The target is an anti-sigma factor antagonist from Acidobacteriota, a member of a protein family that helps regulate bacterial transcription. Its sequence is MASWGKSAMPLYIVEKMLDDLVLLDLRGRLILGRETADLRGRLGRLLDSGHLRIILKLEGVSYIDSSGLSTLVACYTSARKRGGDLKLTHLTTRVRDLMQITRLSTVFETYNTVEEAQKSFQASS

The site is a largely helical surface that mixes small polar, hydrophobic and basic side chains. The starting design is a 68-residue minibinder with the sequence MLSKEEKEKFKKELIKLFNKTLKKNGKEEEEYKELKEELINDFVENTDPDDIDDNYEAFKLIVKVMLQ

Here is the predicted structure of the unmutated complex.
Amino acid sequence: MASWGKSAMPLYIVEKMLDDLVLLDLRGRLILGRETADLRGRLGRLLDSGHLRIILKLEGVSYIDSSGLSTLVACYTSARKRGGDLKLTHLTTRVRDLMQITRLSTVFETYNTVEEAQKSFQASS
Amino acid sequence: MLSKEEKEKFKKELIKLFNKTLKKNGKEEEEYKELKEELINDFVENTDPDDIDDNYEAFKLIVKVMLQ
């Protein structure tokens, strides 16, 4: 059975610069509390520093609640408001199903790999 | 955590927004009653005071796309 519960692992955010893009590799639980606050804080600082093209890698996201989902949407709208964009990669089955049920698949651009997301930024801008 | 008073106020705002979006898209409230209740309660119980404005905007976008 997949790890649904409240994992002992906190959210890890691994930041990597990819040319003019920033990759945030999320590992753990994206839930209300320190986890969502950490992501909001990290993204806010990146946007304030002029890093407006963001890729979130979700392969390591074992669980997400409604606060985590709302945080993803808030991060997306903040990036878009500043003329940037935020794209998702490596959606787990659970996250993909959640995106379909909420129809947020119509809002987010999702890709299977980081390389595909990187190419999408080059084609758009 | 939101106080009881803050939760009641936020809940009222989310209900108002959900209902407005239903009418805008020609949707019947009865068909969406369970979804409305579950989504609003989840947001109310999982919003910290500092996140109210951001979560309201996120809720608005979510409902907009779900009810289209």

Nothing here has been tested experimentally: all structures and effects on binding are a model's predictions.

At the outset, the binder's second helix places D42 in a hydrogen bond with target S66, F43 against S70 and N46 against L32. Its third helix sets A58, L61 and I62 around target V73, with L61 also reaching V107, while V65 and M66 meet target R103 and T102. Binder N55 hydrogen-bonds to target R40, and the backbone of binder Q68 to target R103. Each round modifies the parent sequence, the best design so far, and only a variant that ranks higher replaces it.

Round 1 combines V65D and M66L, and the variant ranks lower. In the parent sequence, these positions lie against target R103 and T102; the variant cannot be placed reliably on the target. Aspartate might seem a good partner for arginine, but the cost of shielding its charge from water may outweigh that attraction. The effect of M66L cannot be separated.

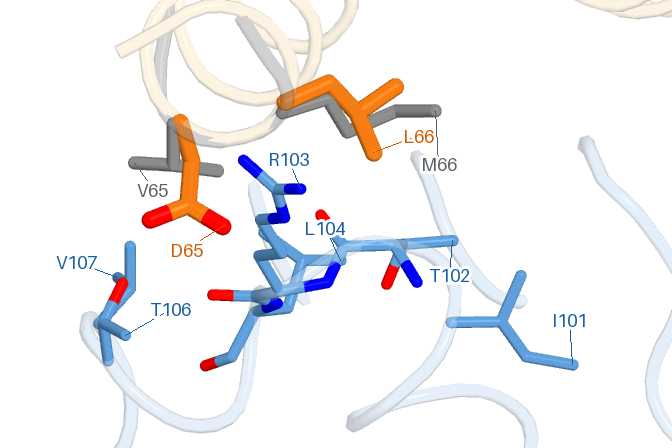
V65D and M66L overlaid on the parent pose near target T102, R103 and L104, with old side chains gray, new ones orange and target residues blue. The close-ups each come from a single predicted structure, whose polar contacts are dashed; the description keeps to bonds found in a majority of the models.

Round 2, D51L with D54G, comes out behind in the prediction. Binder D51 only grazes target R40 and D54 has no persistent partner, so the old contacts do little to explain why the variant lacks a dependable pose. Losing negative charge near R40, or loosening the helix with glycine, may contribute.

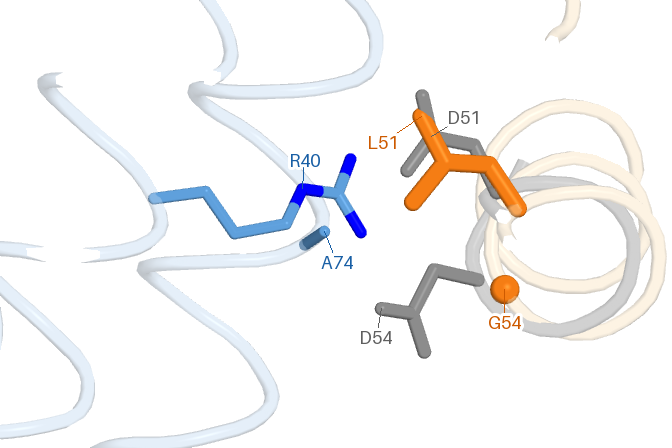
D51L and D54G, with target R40 and A74.

In round 3, A58L is predicted to be deleterious. The alanine rests against target V73, and with leucine no well-defined complex emerges. The likely inference is that the helices approach too closely here to admit so large a side chain.

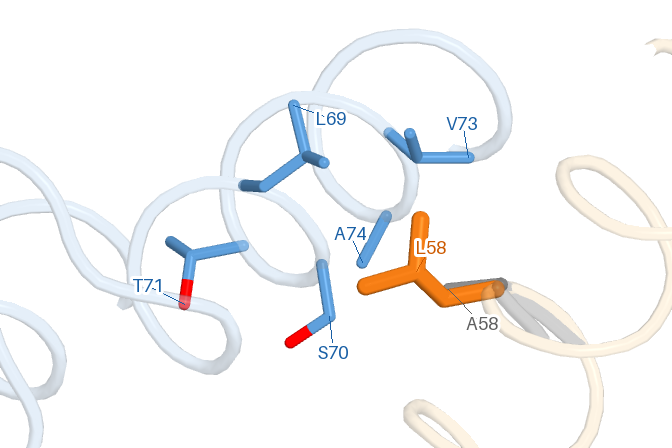
A58L overlaid on the parent pose near target S70, V73 and A74.

Round 4 introduces D42N and I62M, and the variant ranks far higher. Binder N42 keeps the hydrogen bond to target S66 and adds both a hydrogen bond and packing with S67. Where isoleucine met only target V73, M62 also reaches S70 and L104, plausibly because it is longer and more flexible. Elsewhere, binder E38 gains a hydrogen bond to target S66 and A58 meets T77, while binder N46 loses its packing against L32. Both substitutions enter the parent sequence, and this round cannot divide the credit.

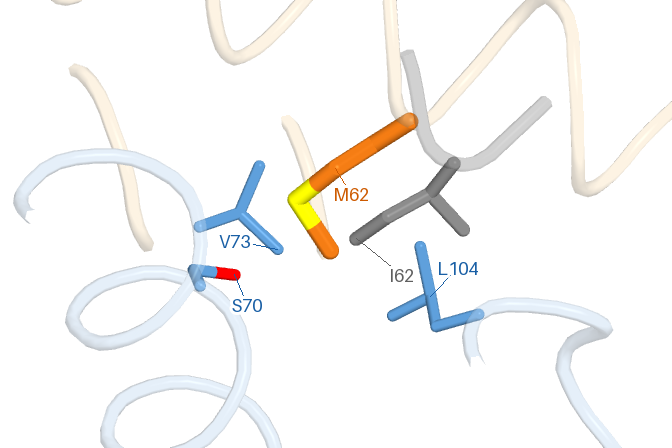
I62M, with target S70, V73 and L104.

With N42Y, V65W and L67T, round 5 falls far behind in the prediction. In the parent sequence, N42 bonds to target S66 and S67, V65 lies against R103 and L104, and L67 only brushes R103. The variant has no reliable placement, perhaps because the aromatic rings crowd both interface helices.

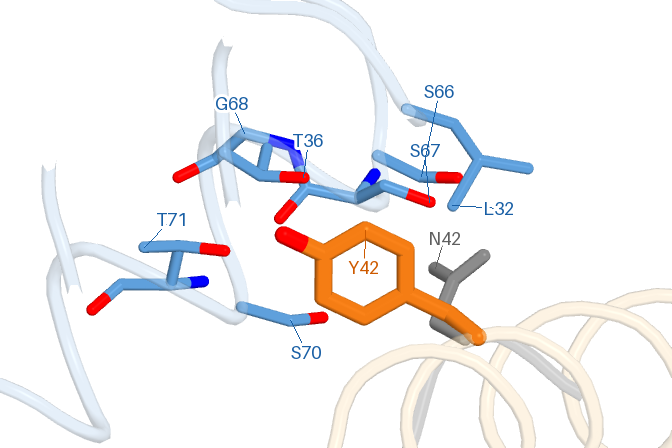
N42Y overlaid on the parent pose near target L32, S66, S67 and S70.

Round 6 makes the single substitution L61Y, which is predicted to be strongly deleterious. The leucine now nestles against target Y76 and V107, whereas tyrosine leaves the binding mode unresolved. Its longer, rigid, hydroxyl-tipped side chain probably fits this hydrophobic patch poorly.

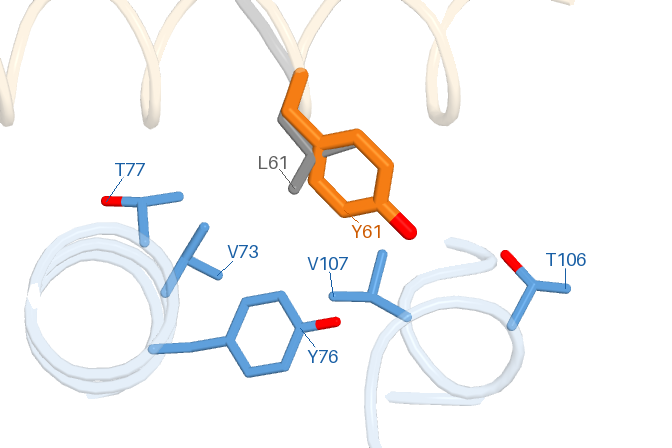
L61Y overlaid on the parent pose near target V73, Y76 and V107.

N42Q, F43Y and M66Q together rank far lower in round 7. Binder Q42 hydrogen-bonds to target S66 and S70 instead of S66 and S67, and Y43 retains the contact with S70. Binder Q66 barely reaches target T102, against which methionine packed, and E38 loses its bond to S66. Reduced packing at position 66 and a rearranged serine network are both plausible causes.

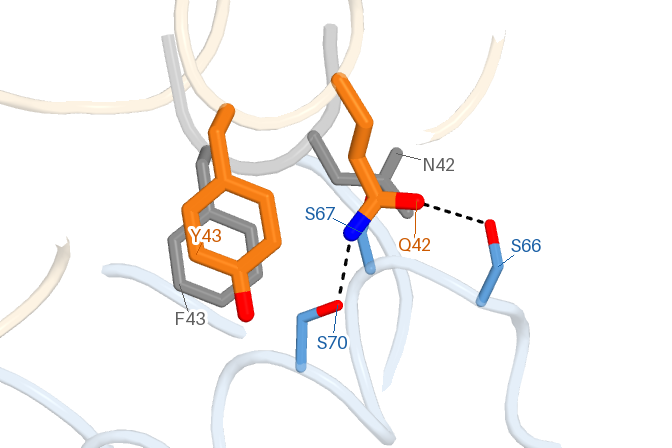
N42Q and F43Y, with target S66, S67 and S70.

In round 8, N55D comes out ahead in the prediction. The hydrogen bond to target R40 becomes a salt bridge. Because aspartate is nearly the same shape as asparagine, the gain most likely reflects charge complementarity without any need to repack. D55 joins the parent sequence.

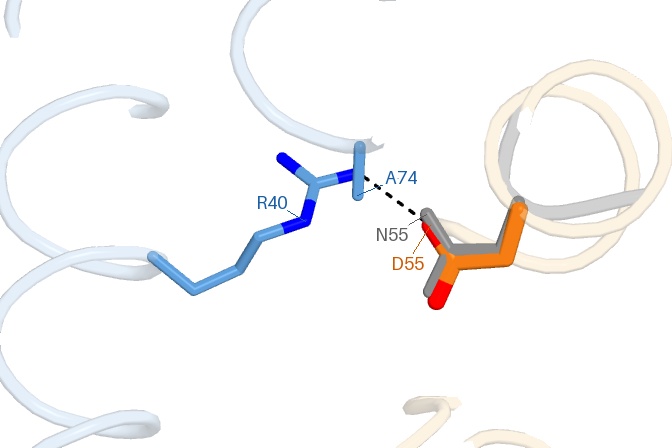
N55D, with target R40 and A74.

Round 9 combines F43H, D51Q and V65D, and ranks far lower. In the parent sequence, F43 covers target S70, D51 now forms a salt bridge with R40, and V65 touches R103 and L104. The variant makes the two hydrophobic positions polar and neutralizes the acid, and no trustworthy pose results. Any of these changes could be responsible.

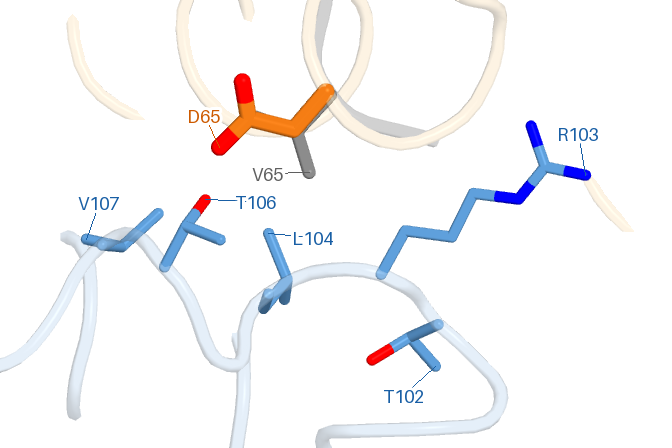
V65D, with target T102, R103, L104 and V107.

The pair N42D and V65A, in round 10, is predicted to be neutral. Binder D42 hydrogen-bonds to target S67 and S70 rather than S66 and S67, and A65 only skims the surface that valine covered. Binder E38 loses target S66, while E57 and L61 gain packing against target T77 and V73, which may compensate. Tolerance of the reversion hints that I62M mattered more in round 4, although V65A confounds the comparison. The parent sequence is retained.

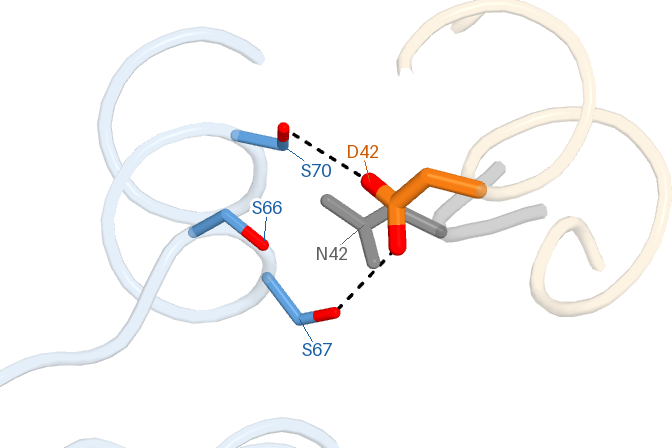
N42D, with target S66, S67 and S70.

Round 11 brings E38Y, N42I and M62V, and comes out far behind in the prediction. Binder E38 and N42 had bonded to target S66, and M62 had spanned S70, V73 and L104; the variant finds no settled position. Isoleucine offers no side-chain hydrogen bond and valine lacks methionine's reach, so both polar and hydrophobic contacts probably suffer.

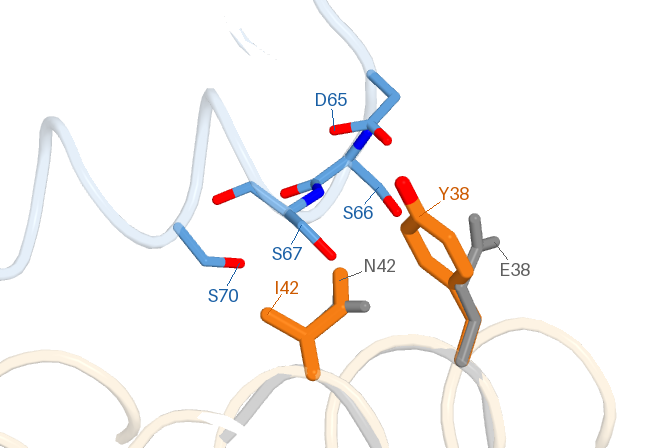
E38Y and N42I overlaid on the parent pose near target S66, S67 and S70.

In round 12, the combination of E38A, N42Y and N46V is predicted to be strongly deleterious. Binder A38 loses contact with target S66, and V46 remains peripheral. Y42 lies against target L32, S67 and S70 and hydrogen-bonds to T71, but gives up the bonds to S66 and S67. The new packing apparently does not make up for the lost polar contacts.

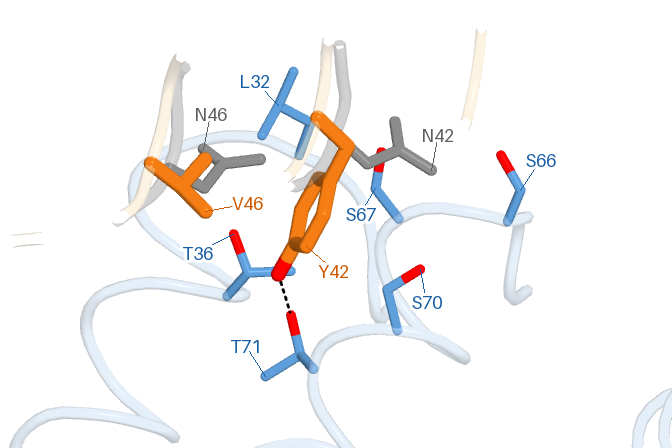
N42Y and N46V, with target L32, S66, S67, S70 and T71.

E34D leaves the ranking essentially unchanged in round 13. Neither acid makes a lasting contact with the target, so shortening the side chain presumably matters little. The substitution is not kept.

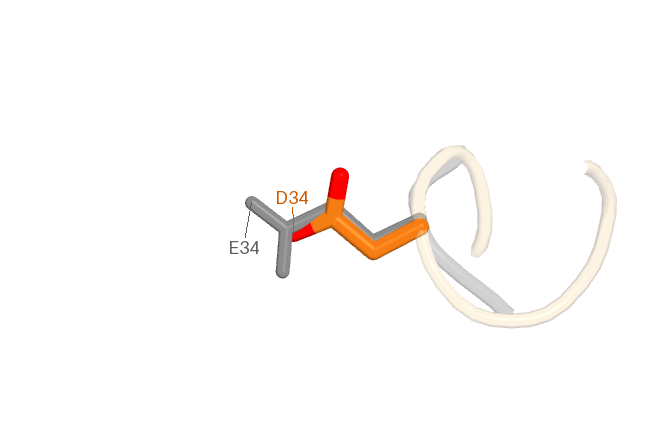
E34D, with no target residue near enough to be drawn.

Round 14 tests M66W, which ranks far lower. Methionine contacts target T102 and L104; tryptophan keeps T102 and adds a hydrogen bond to its backbone, but loses L104. On the binder's second helix, E38 no longer packs against target S66, and N42 loses its bond to that residue's backbone. The bulky ring may shift the whole binder, so that a local gain carries a distant cost.

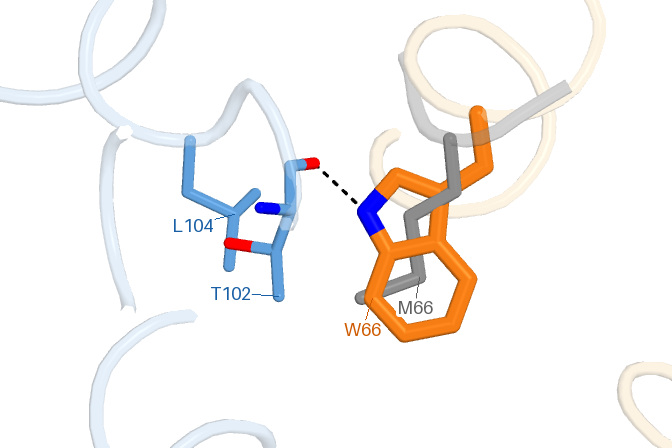
M66W, with target T102 and L104.

E38A, D51Q and L61F put round 15 far behind in the prediction. Binder A38 loses the hydrogen bond to target S66, and Q51 the salt bridge with R40. F61 keeps target V107 but exchanges Y76 for V73 and T77. Although unchanged, binder N42 loses its bonds to target S66 and S67 and meets L32. The losses are too dispersed to assign to one substitution.

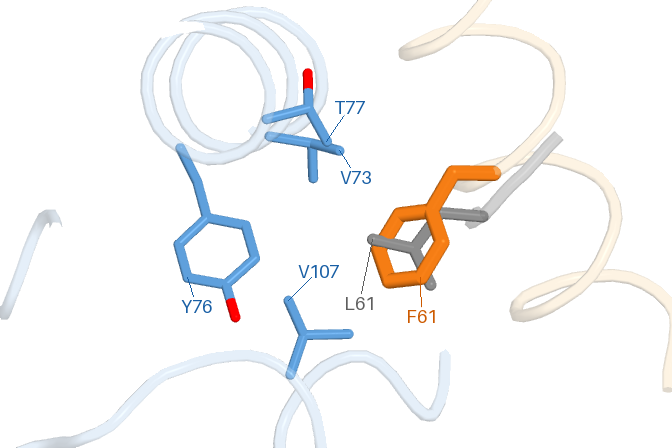
L61F, with target V73, Y76, T77 and V107.

Round 16, comprising E45G, N46M and E57D, is predicted to be beneficial. The three original residues make little or no contact with the target. M46 now lies across target S70 and T71, D57 forms a salt bridge with K81, and G45 only grazes L32. Binder D54 also gains packing against target K81, while N42 loses its hydrogen bond to S67. The added packing and charge pairing are both credible sources of the gain, and all three substitutions pass into the parent sequence.

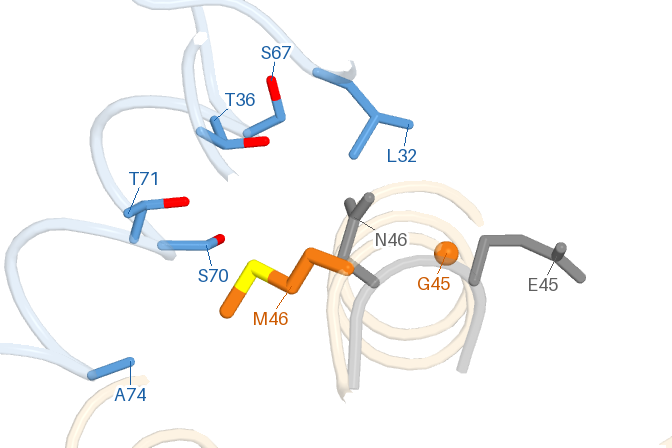
E45G and N46M, with target L32, S67, S70 and T71.

In round 17, D54H, D57Q and A58D rank far lower. Binder D54 and D57 had both formed salt bridges with target K81, D54 also bonding to S78, and A58 had fitted against V73, A74 and T77. The variant cannot be positioned with confidence. It removes the lysine's acidic partners and probably buries a charge in a tight space.

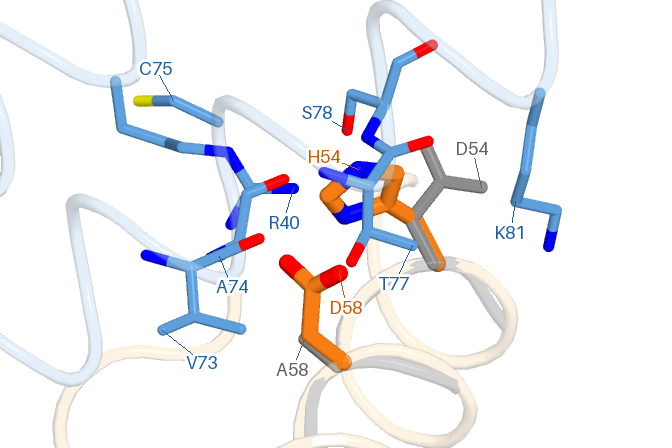
D54H and A58D overlaid on the parent pose near target V73, A74, T77, S78 and K81.

Round 18 makes the substitution D53Y, which is predicted to be neutral. Either residue only brushes target K81, and although binder D54 loses its packing against that lysine, position 53 appears peripheral. The parent sequence stands.

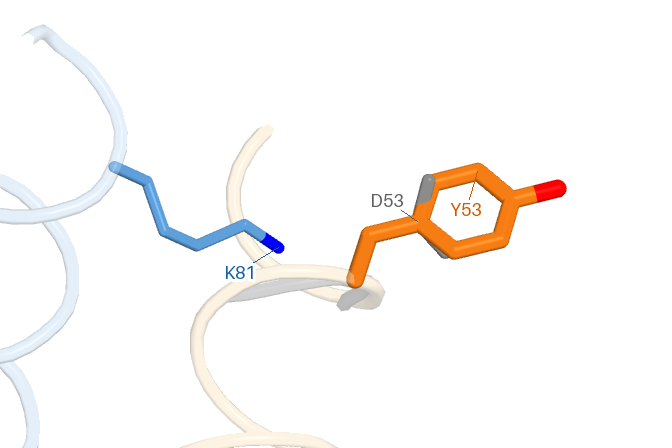
D53Y, with target K81.

The best design overall is that of round 16, which carries D42N, E45G, N46M, N55D, E57D and I62M. It ranks far higher than the starting design and has a confidently predicted interface. Its sequence is MLSKEEKEKFKKELIKLFNKTLKKNGKEEEEYKELKEELINNFVGMTDPDDIDDDYDAFKLMVKVMLQ

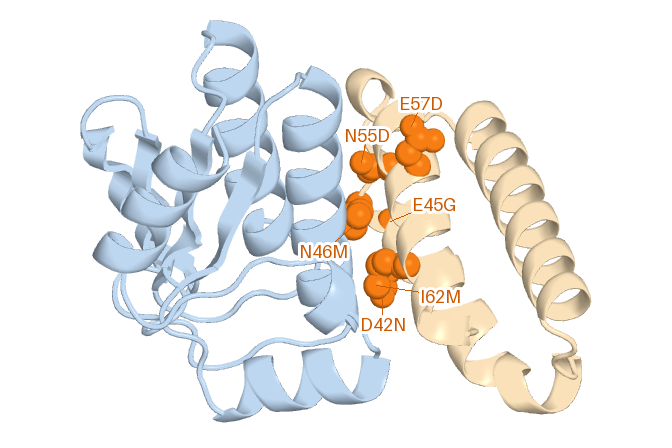
The final complex, with the target pale blue, the binder pale orange and side chains that differ from the start as orange spheres.

Against this target, the predictions favor a closely fitted aliphatic core on the binder's third helix: a small alanine at 58 against target V73, A74 and T77, leucine at 61 against Y76 and V107, and flexible methionines at 62 and 66 reaching L104 and T102. Valine suits position 65, although alanine is tolerated alongside N42D. Beside this core they favor acids, with binder D51 and D55 facing target R40, and D54 and D57 facing K81; of these, only D55 has its benefit isolated. On the second helix, they favor hydrogen-bonding side chains at 38 and 42, a short one at 42, directed at the serines around target S66, with binder F43 and M46 covering target S70.

The clearest changes to avoid are enlargements within the core, since A58L, L61Y and M66W each rank lower on their own. Combined substitutions also argue, less directly, against placing a charge at 58 or 65, putting a bulky residue at 42, or removing the acids that face the target's R40 and K81.